Side-chain changes in a minibinder against nucleoside 2-deoxyribosyltransferase

The target, nucleoside 2-deoxyribosyltransferase: MKITICYSMQFAEKATKAQTWLNARGYETFVSSVNAGYIGLDDKAKEKLKLHHKYKEDAIRNHFNLIKNCDAILVLNYDKNGIENYIGGNAFLEMGIAYFLKKPIYLLNQIPKMPYYETEIIAMKPTIINDDLSVILKSTI

The starting binder, 78 residues long: QTYVERFLELAENADLDDLNVQKRLHKIFMMFLGFELPGDDSDVSDPEFNQFFDLYMDDMDIDSLIGFFRLFRELLSQ

The predicted pose of the binder on its target:
Amino acid sequence: MKITICYSMQFAEKATKAQTWLNARGYETFVSSVNAGYIGLDDKAKEKLKLHHKYKEDAIRNHFNLIKNCDAILVLNYDKNGIENYIGGNAFLEMGIAYFLKKPIYLLNQIPKMPYYETEIIAMKPTIINDDLSVILKSTI
Amino acid sequence: QTYVERFLELAENADLDDLNVQKRLHKIFMMFLGFELPGDDSDVSDPEFNQFFDLYMDDMDIDSLIGFFRLFRELLSQ
């Protein structure tokens, strides 16, 4: 069982924890290939490093193939930028890819409150797990 | 002209550092996904659209979006 974890690089440590938890339970998981470089950085240093990576067109092609070859995605929508359960543009694009490819979408937290964004995310029919990764185990059995 | 063709024509012929160009590219992407937005894709004046762009597109790599549309164009040509 393969799960791609989608997240803002601000949450690199939390993504590693989720990956470790799922791997220990027999799931193969994928995080960003650059995740290790973000571990231990404060928010300012993470934002600087994100700008360095911003202009890499080929990353999306690799990510599309990763999602195509996985069984589900897990979106870590923590609070960011004054928005509860933040989903940024990159994560939204990845959700769109998963929906197009008919891959289940797990949201860690509730759908963020925005007129356009909320309606479109609801239409993708994500499974909201409310910070309980064990929900993924029950759904895949 | 499809949304994919309009997106790529704009992306390949315009200044990607221009904020207005970035807003137009994102608007075309939202329309491609089926969003009902006011005006055509050259009109980025709507306050609700601009609030969405400011809050959620801050964590968006425009090169990733362009790469997506190039990949999608390849798939349609098969």
């Amino acid at each position: 069982m393969k799960i791609t974890i989608c997240y803002s690089m601000q949450f690199a440590e939390k993504a590693t924890k989720a990956q470790t938890w799922l791997n220990a339970r027999g799931y193969e998981t994928f995080v960003s290939s650059v995740n290790a470089g973000y571990i231990g950085l404060d928010d300012k240093a993470k934002e600087k490093l994100k700008l360095h990576h911003k202009y890499k067109e080929d990353a999306i092609r690799n990510h599309f193939n990763l999602i195509k070859n996985c069984d589900a995605i897990l979106v870590l929508n923590y609070d960011k930028n004054g928005i509860e359960n933040y989903i940024g543009g990159n994560a939204f694009l990845e959700m769109g890819i998963a929906y197009f490819l008919k891959k289940p979408i797990y949201l860690l937290n509730q759908i963020p409150k925005m007129p356009y964004y909320e309606t479109e995310i609801i239409a993708m029919k994500p499974t909201i797990i409310n910070d309980d990764l064990s929900v993924i185990l029950k759904s895949t059995i | 002209q499809t949304y994919v063709e309009r997106f790529l024509e704009l992306a390949e012929n315009a200044d990607l550092d221009d904020l207005n160009v970035q807003k137009r590219l994102h608007k075309i992407f939202m329309m491609f996904l089926g969003f009902e937005l006011p005006g055509d894709d050259s009109d980025v004046s709507d306050p609700e659209f601009n609030q969405f762009f400011d809050l959620y597109m801050d964590d968006m790599d425009i090169d990733s979006l362009i790469g997506f549309f190039r990949l999608f164009r390849e798939l349609l040509s098969q």

The site on the target includes a largely nonpolar helical surface (I60, F64, F92, L93, I97, F100), a stretch from Y86 to N90 with K50 and K80 nearby, and a patch formed by M114, P115, Y116 and Y117. The binder meets it with helices 2, 3 and 4 and their connecting loops.

Every structure and every change in binding here is a prediction, and none is a measurement. Each variant is made from and compared with the parent, the best design up to that point.

1. What follows from D to T at position 59? In helix 3, binder D59 forms salt bridges with target K50 and K80, rests against Y86 and hydrogen-bonds through its backbone to G89 and N90. Computed binding goes down sharply, and the starting design remains the parent. The variant cannot be placed reliably, but a short, neutral threonine would presumably forfeit the attraction to the lysines.

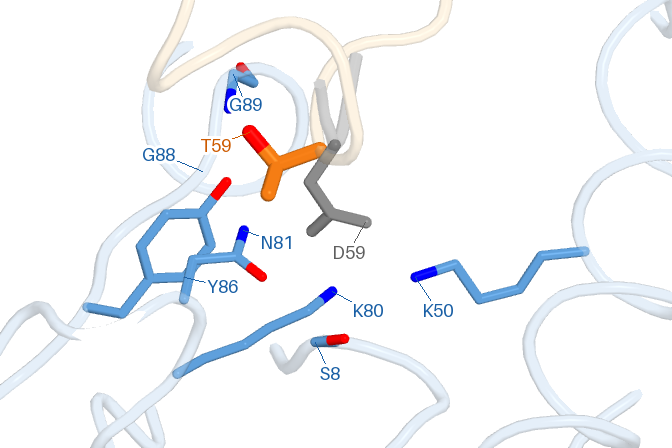
D to T at position 59, laid onto the parent's pose, with the old side chain gray, the new one orange and target residues including K50, K80 and Y86 blue. Throughout, dashed lines are the polar contacts of just the one model drawn; only those that persist from model to model count as bonds in the text.

2. What happens with Y to F at position 56 and D to E at position 63? Binder Y56, in helix 3, touches target Y86, I87, M114 and Y117, while binder D63, in helix 4, touches target Y55. Predicted binding is improved, and this variant becomes the parent. F56 keeps a backbone hydrogen bond with target G89 and lies against I83, Y86, M114 and P115, whereas E63 only grazes target Y55 and K56. Losing the hydroxyl may suit the ring's nonpolar neighbors, but neither mutation is tested alone.

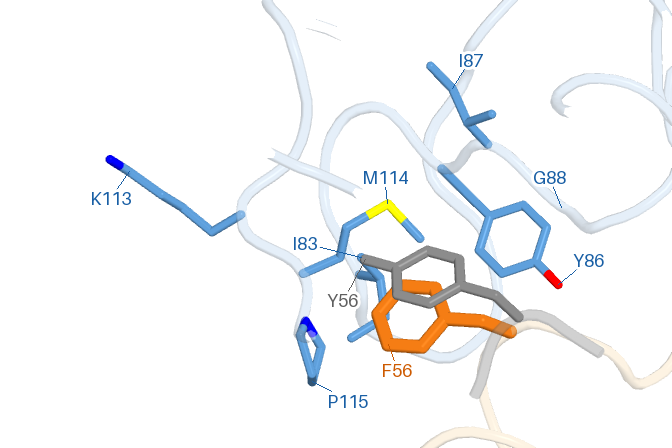
Y to F at position 56, with target I83, Y86, M114 and P115.

3. How does the binder respond to L to K at position 33 and E to D at position 48? Its L33, in helix 2, contacts target F92 and Y117, and its E48, in helix 3, contacts target Y116. Predicted binding is essentially unchanged, so the parent stays. K33 forms a salt bridge with target E120, and D48 still meets Y116. The new charge pair may roughly offset the lost packing and a lost bridge between binder D59 and target K80.

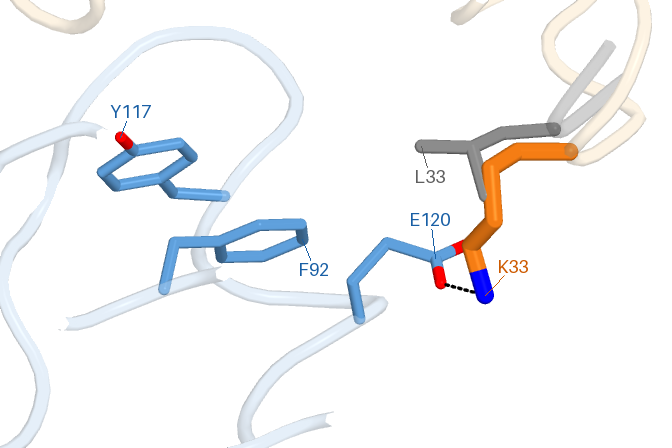
L to K at position 33, with target F92, Y117 and E120.

4. What does F to Y at position 52 do? Binder F52, in helix 3, sits against target P115, Y116 and Y117. The mutation is predicted to destabilize the complex and is dropped. Tyrosine touches target M114 and Y116 but no longer P115 or Y117. Its hydroxyl is costly to bury without a partner and may shift the ring.

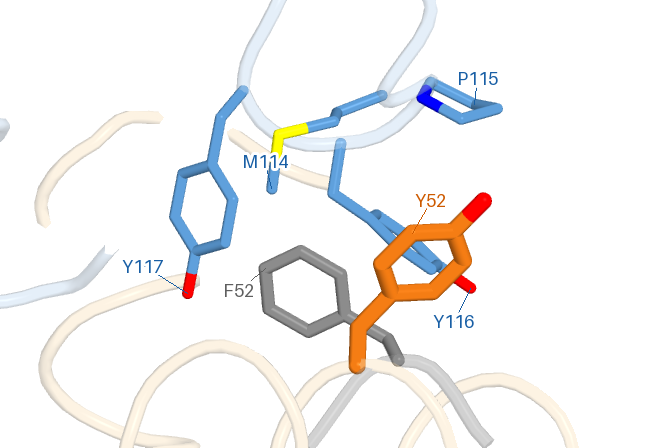
F to Y at position 52, beside target M114 through Y117.

5. What is the effect of M to R at position 57? This helix 3 methionine touches target G89 and Y117. Predicted binding is greatly reduced, and the parent is kept. No dependable structure emerges, though a plausible cause is that arginine brings a bulky charged group into a space suited to a nonpolar one.

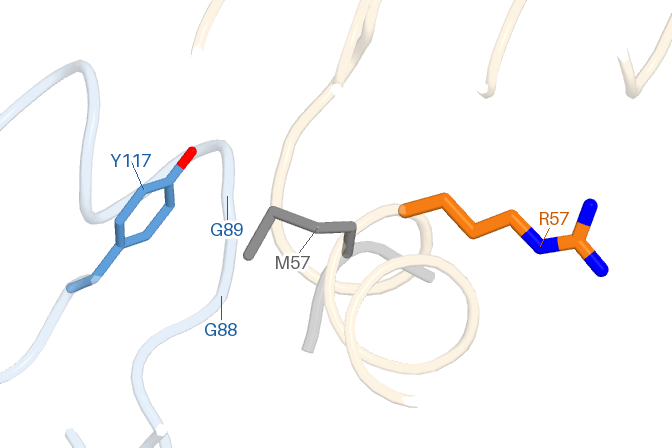
M to R at position 57, laid onto the parent's pose, with target G88, G89 and Y117.

6. What comes of F to D at position 29 with L to P at position 55? Binder F29, in helix 2, lies against target F92, L93 and Y117, and the backbone of binder L55, in helix 3, hydrogen-bonds to target N81 and Y86. Computed binding drops steeply, so neither mutation is kept. D29 makes no lasting contact, while P55 touches target I83 and M114 and keeps the bond to Y86. The lost aromatic packing, a proline straining its helix, or both could be responsible.

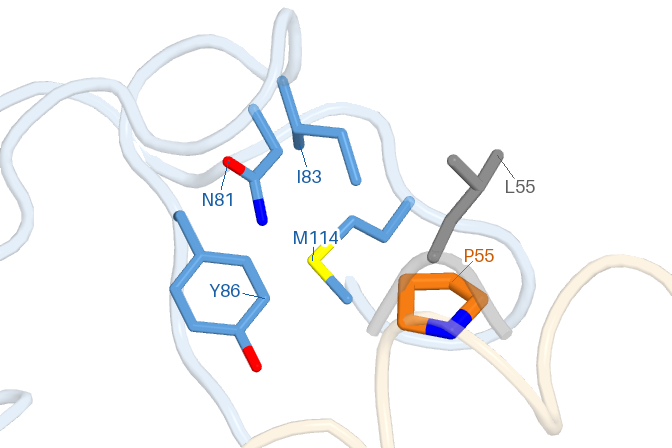
L to P at position 55, with target N81, I83, Y86 and M114.

7. How does F to L at position 56 fare? The parent's F56 touches target I83, Y86, M114 and P115, with backbone hydrogen bonds to Y86 and G89. The mutation is predicted to destabilize the complex severely and is discarded. Leucine reaches only target Y117, and the backbone bonds disappear. Since both tyrosine and phenylalanine are accommodated, the size and flatness of a ring appear to matter beyond nonpolar character.

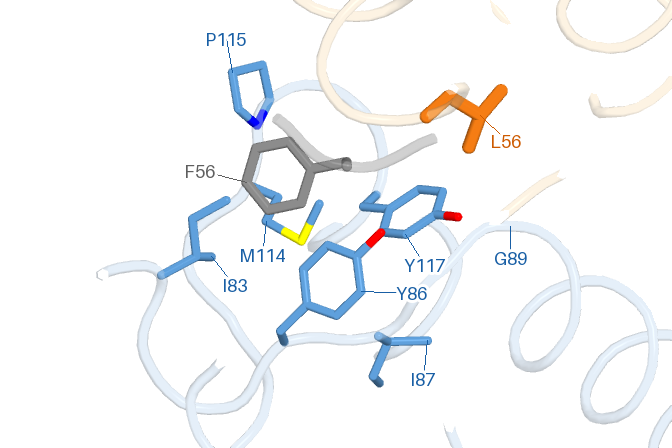
F to L at position 56, with target I83, Y86, M114, P115 and Y117.

8. What about F to R at position 52, where the binder's ring meets target P115, Y116 and Y117? Computed binding goes far down, and F52 stays. The arginine variant has no trustworthy placement to inspect. Taken with the tyrosine result, this suggests that the patch prefers a wholly nonpolar ring.

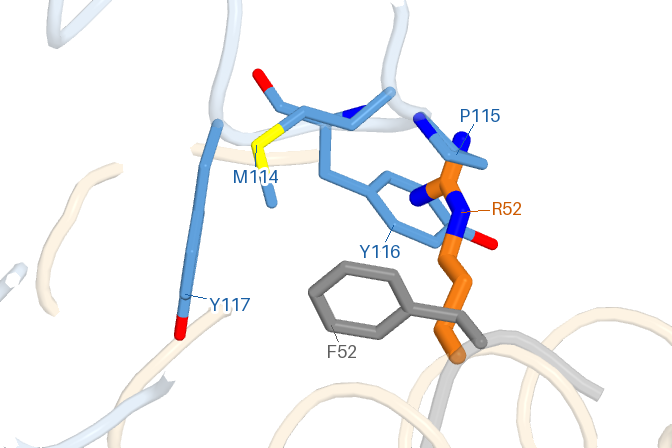
F to R at position 52, laid onto the parent's pose, beside target M114 through Y117.

9. What results from D to E at position 59 and L to W at position 65? In this parent, D59 hydrogen-bonds to target S8 and pairs with K80, while binder L65, in helix 4, touches target L93. Predicted binding is much reduced, and both mutations are dropped. E59 still reaches target S8 and K80 and adds K50, but also approaches the negative E47, while W65 touches target G89 and L93. Charge repulsion or tryptophan's bulk may outweigh the added contacts, and the two cannot be separated here.

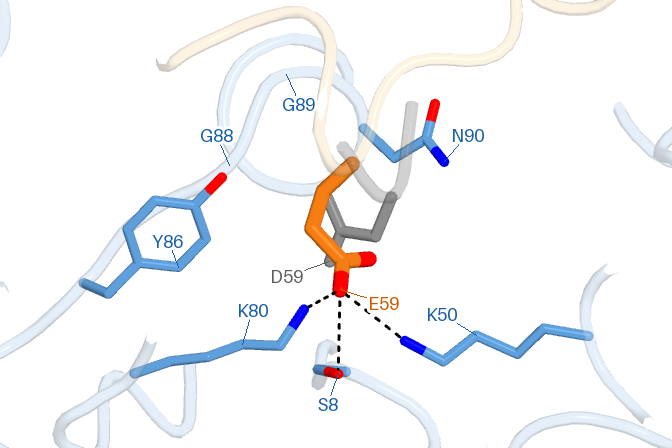
D to E at position 59, with target S8, K50, K80, Y86 and N90.

10. What does M to S at position 60 bring? Binder M60, in the loop between helices 3 and 4, touches target G89 and L93. Computed binding holds about level, so the parent is retained. Serine keeps the G89 contact, loses L93 and hydrogen-bonds to target N90. A polar bond seems to compensate for reduced packing.

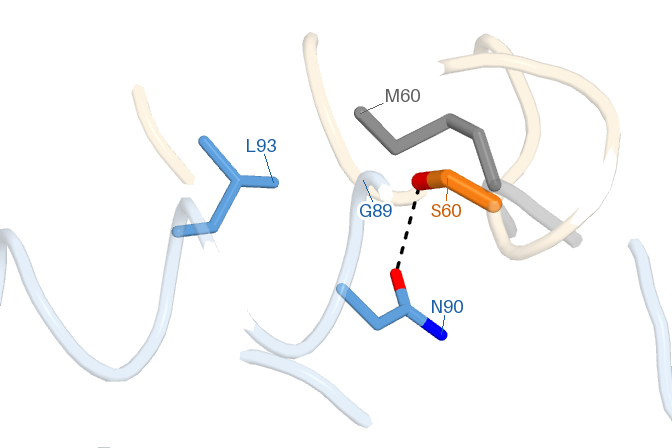
M to S at position 60, with target G89, N90 and L93.

11. How do M to H at position 60 and I to W at position 62 act together? Binder M60 rests on target G89 and L93, while binder I62, in helix 4, has no consistent target contact. The pair is predicted to destabilize the complex strongly and is set aside. The bound arrangement is too uncertain to explain why. Either ring might crowd the turn into helix 4.

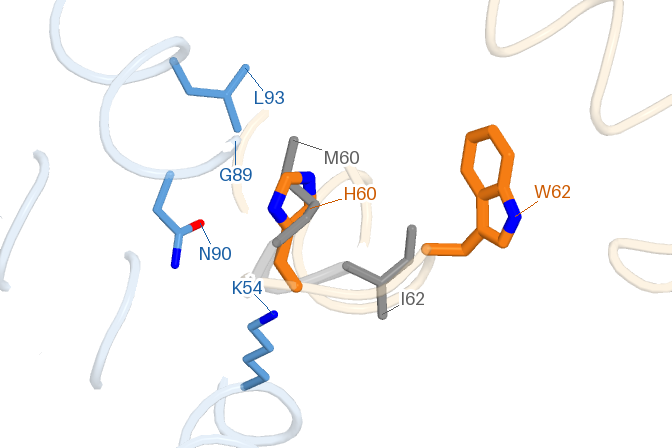
M to H at position 60 and I to W at position 62, with target K54, G89, N90 and L93.

12. What happens with L to F at position 55? The parent's L55 engages target N81 and Y86 through its backbone. Predicted binding is reduced, and leucine stays. Phenylalanine touches target I83 and M114 and keeps the bond to Y86, but the bond to N81 is lost, as are contacts from binder H26, F29 and M30 to target Y117. The larger side chain may gain local packing at the expense of the wider fit.

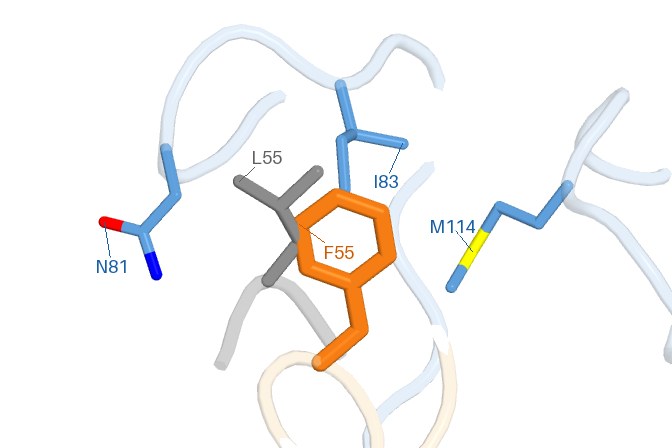
L to F at position 55, with target N81, I83 and M114.

13. What follows from D to V at position 58 with D to T at position 59? Both helix 3 aspartates pair with target K80, and they hydrogen-bond to target N81 and S8, respectively. Computed binding falls heavily, leaving the parent in place. No reliable pose is available, but removing negative charge beside the lysine is a likely cause. The threonine alone is very costly in variant 1, so the valine's share is unknown.

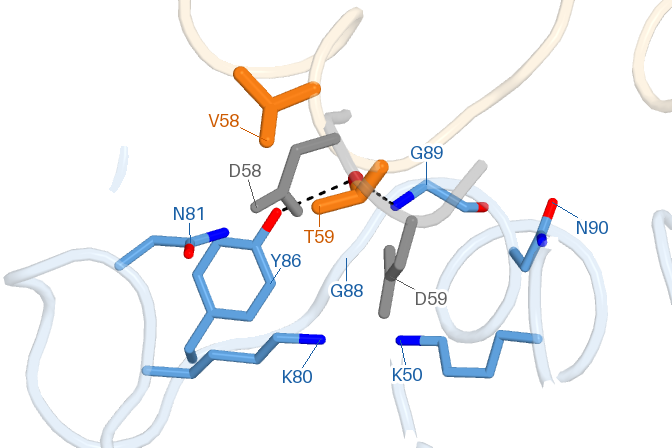
D to V at position 58 and D to T at position 59, with target K50, K80, N81 and Y86.

14. How does M to T at position 60 fare, replacing the binder methionine that touches target G89 and L93? It is predicted to stabilize the complex, and the variant becomes the parent. Threonine hydrogen-bonds to target N90, as serine does, and fits against both G89 and N90. Its extra methyl group may add packing or steady the loop. Binder H26, F29 and M30 lose target Y117 here too, so that loss alone probably does not explain the earlier declines.

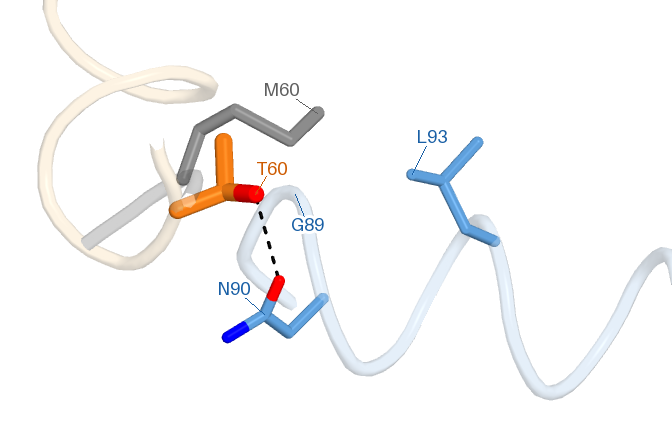
M to T at position 60, with target G89, N90 and L93.

15. What is the effect of F to K at position 56? In the current parent, the ring lies against target G89, F92 and Y117, with its backbone bonded to G89. Predicted binding is drastically reduced, and F56 is kept. The variant cannot be positioned with any certainty. A flexible, charged lysine is presumably a poor substitute for a ring, in line with the aromatic preference suggested by leucine.

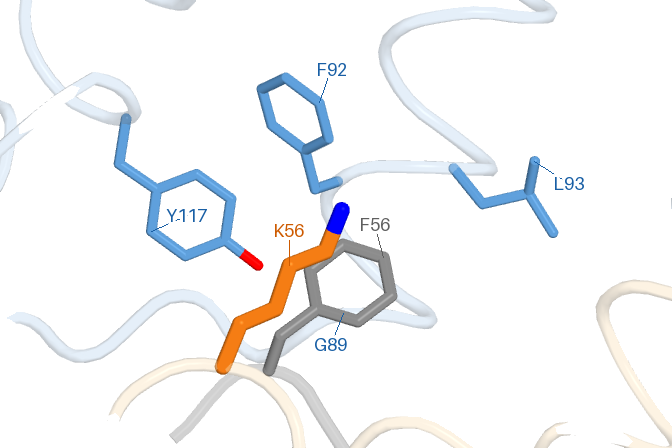
F to K at position 56, with target G89, F92, L93 and Y117.

16. What does T to L at position 60 do? Binder T60 touches target G89 and N90 and hydrogen-bonds to the latter. Computed binding goes down, so threonine stays. Leucine contacts target G89, N90 and L93, but its side chain cannot hydrogen-bond, and binder D59 loses its bond to target S8. Packing combined with a hydroxyl seems to serve this position better than packing alone.

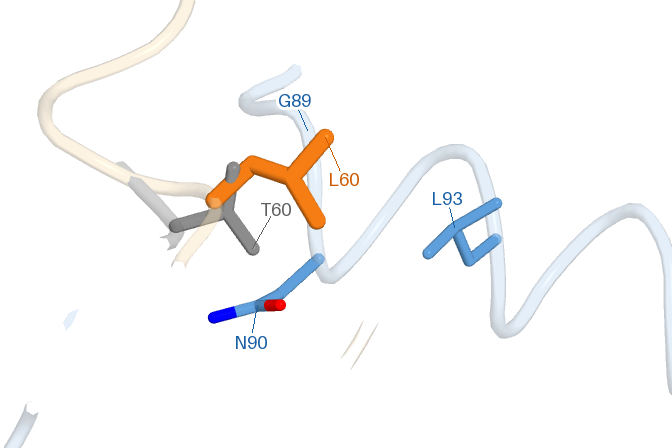
T to L at position 60, with target G89, N90 and L93.

17. What comes of F to W at position 68? In helix 4, binder F68 contacts target L93 and I97. Computed binding goes up, and this variant becomes the parent. Tryptophan keeps those contacts, extends to target I60 and E94, and hydrogen-bonds to N90. The larger ring probably covers more of the helical surface while its NH supplies a donor that phenylalanine lacks.

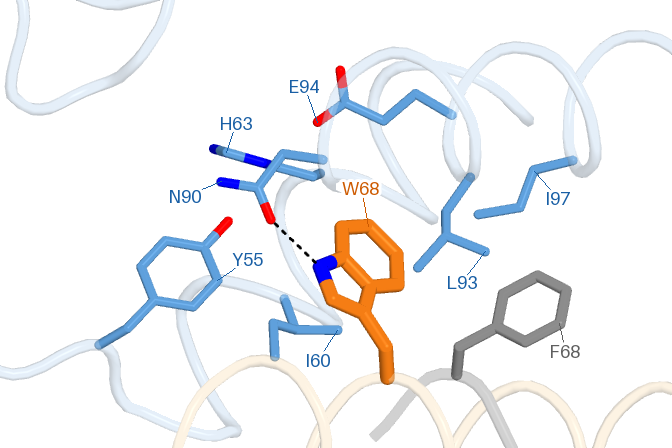
F to W at position 68, with target I60, N90, L93, E94 and I97.

18. How does the binder respond to E to R at position 48, where its glutamate rests against target P115 and Y116? Predicted binding is about the same, and the parent is kept. Arginine touches the same residues. With aspartate also tolerated in variant 3, charge appears to matter little here.

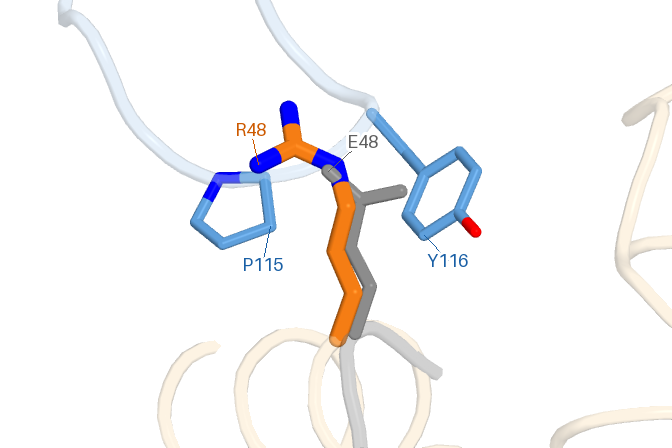
E to R at position 48, with target P115 and Y116.

The best design overall is variant 17: QTYVERFLELAENADLDDLNVQKRLHKIFMMFLGFELPGDDSDVSDPEFNQFFDLFMDDTDIESLIGWFRLFRELLSQ

It carries Y to F at position 56, M to T at position 60, D to E at position 63 and F to W at position 68. Its predicted binding is greatly improved over the start, and its interface is modelled with confidence.

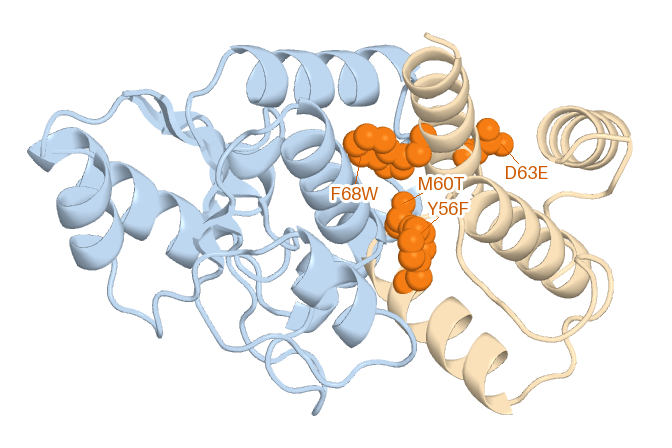
The whole final complex, with the target pale blue, the binder pale orange and the side chains that differ from the start as orange spheres.

The predictions favor a binder with aromatic packing around a polar center. In helix 3, they favor phenylalanine at position 52, against target Y116 and Y117, and at position 56, beside target G89 and L93. Aspartate at binder position 59 serves target S8, K50 and K80, with binder D58 also pairing with K80. Threonine at position 60 and tryptophan at position 68 each hydrogen-bond to target N90, and the tryptophan also covers I60, L93 and I97. Binder F29, L71, F72 and L75 extend the modelled nonpolar contact, though none is tested alone, while position 48 tolerates either charge.

The predictions disfavor positive charge at binder positions 52, 56 and 57, a hydroxyl on the ring at 52, loss of the ring at 56, loss of the acid at 59, phenylalanine at 55 and leucine in place of threonine at 60. Aspartate at 29, proline at 55, valine at 58, glutamate at 59, histidine at 60 and tryptophan at 62 or 65 also call for caution, although each appears only alongside another mutation.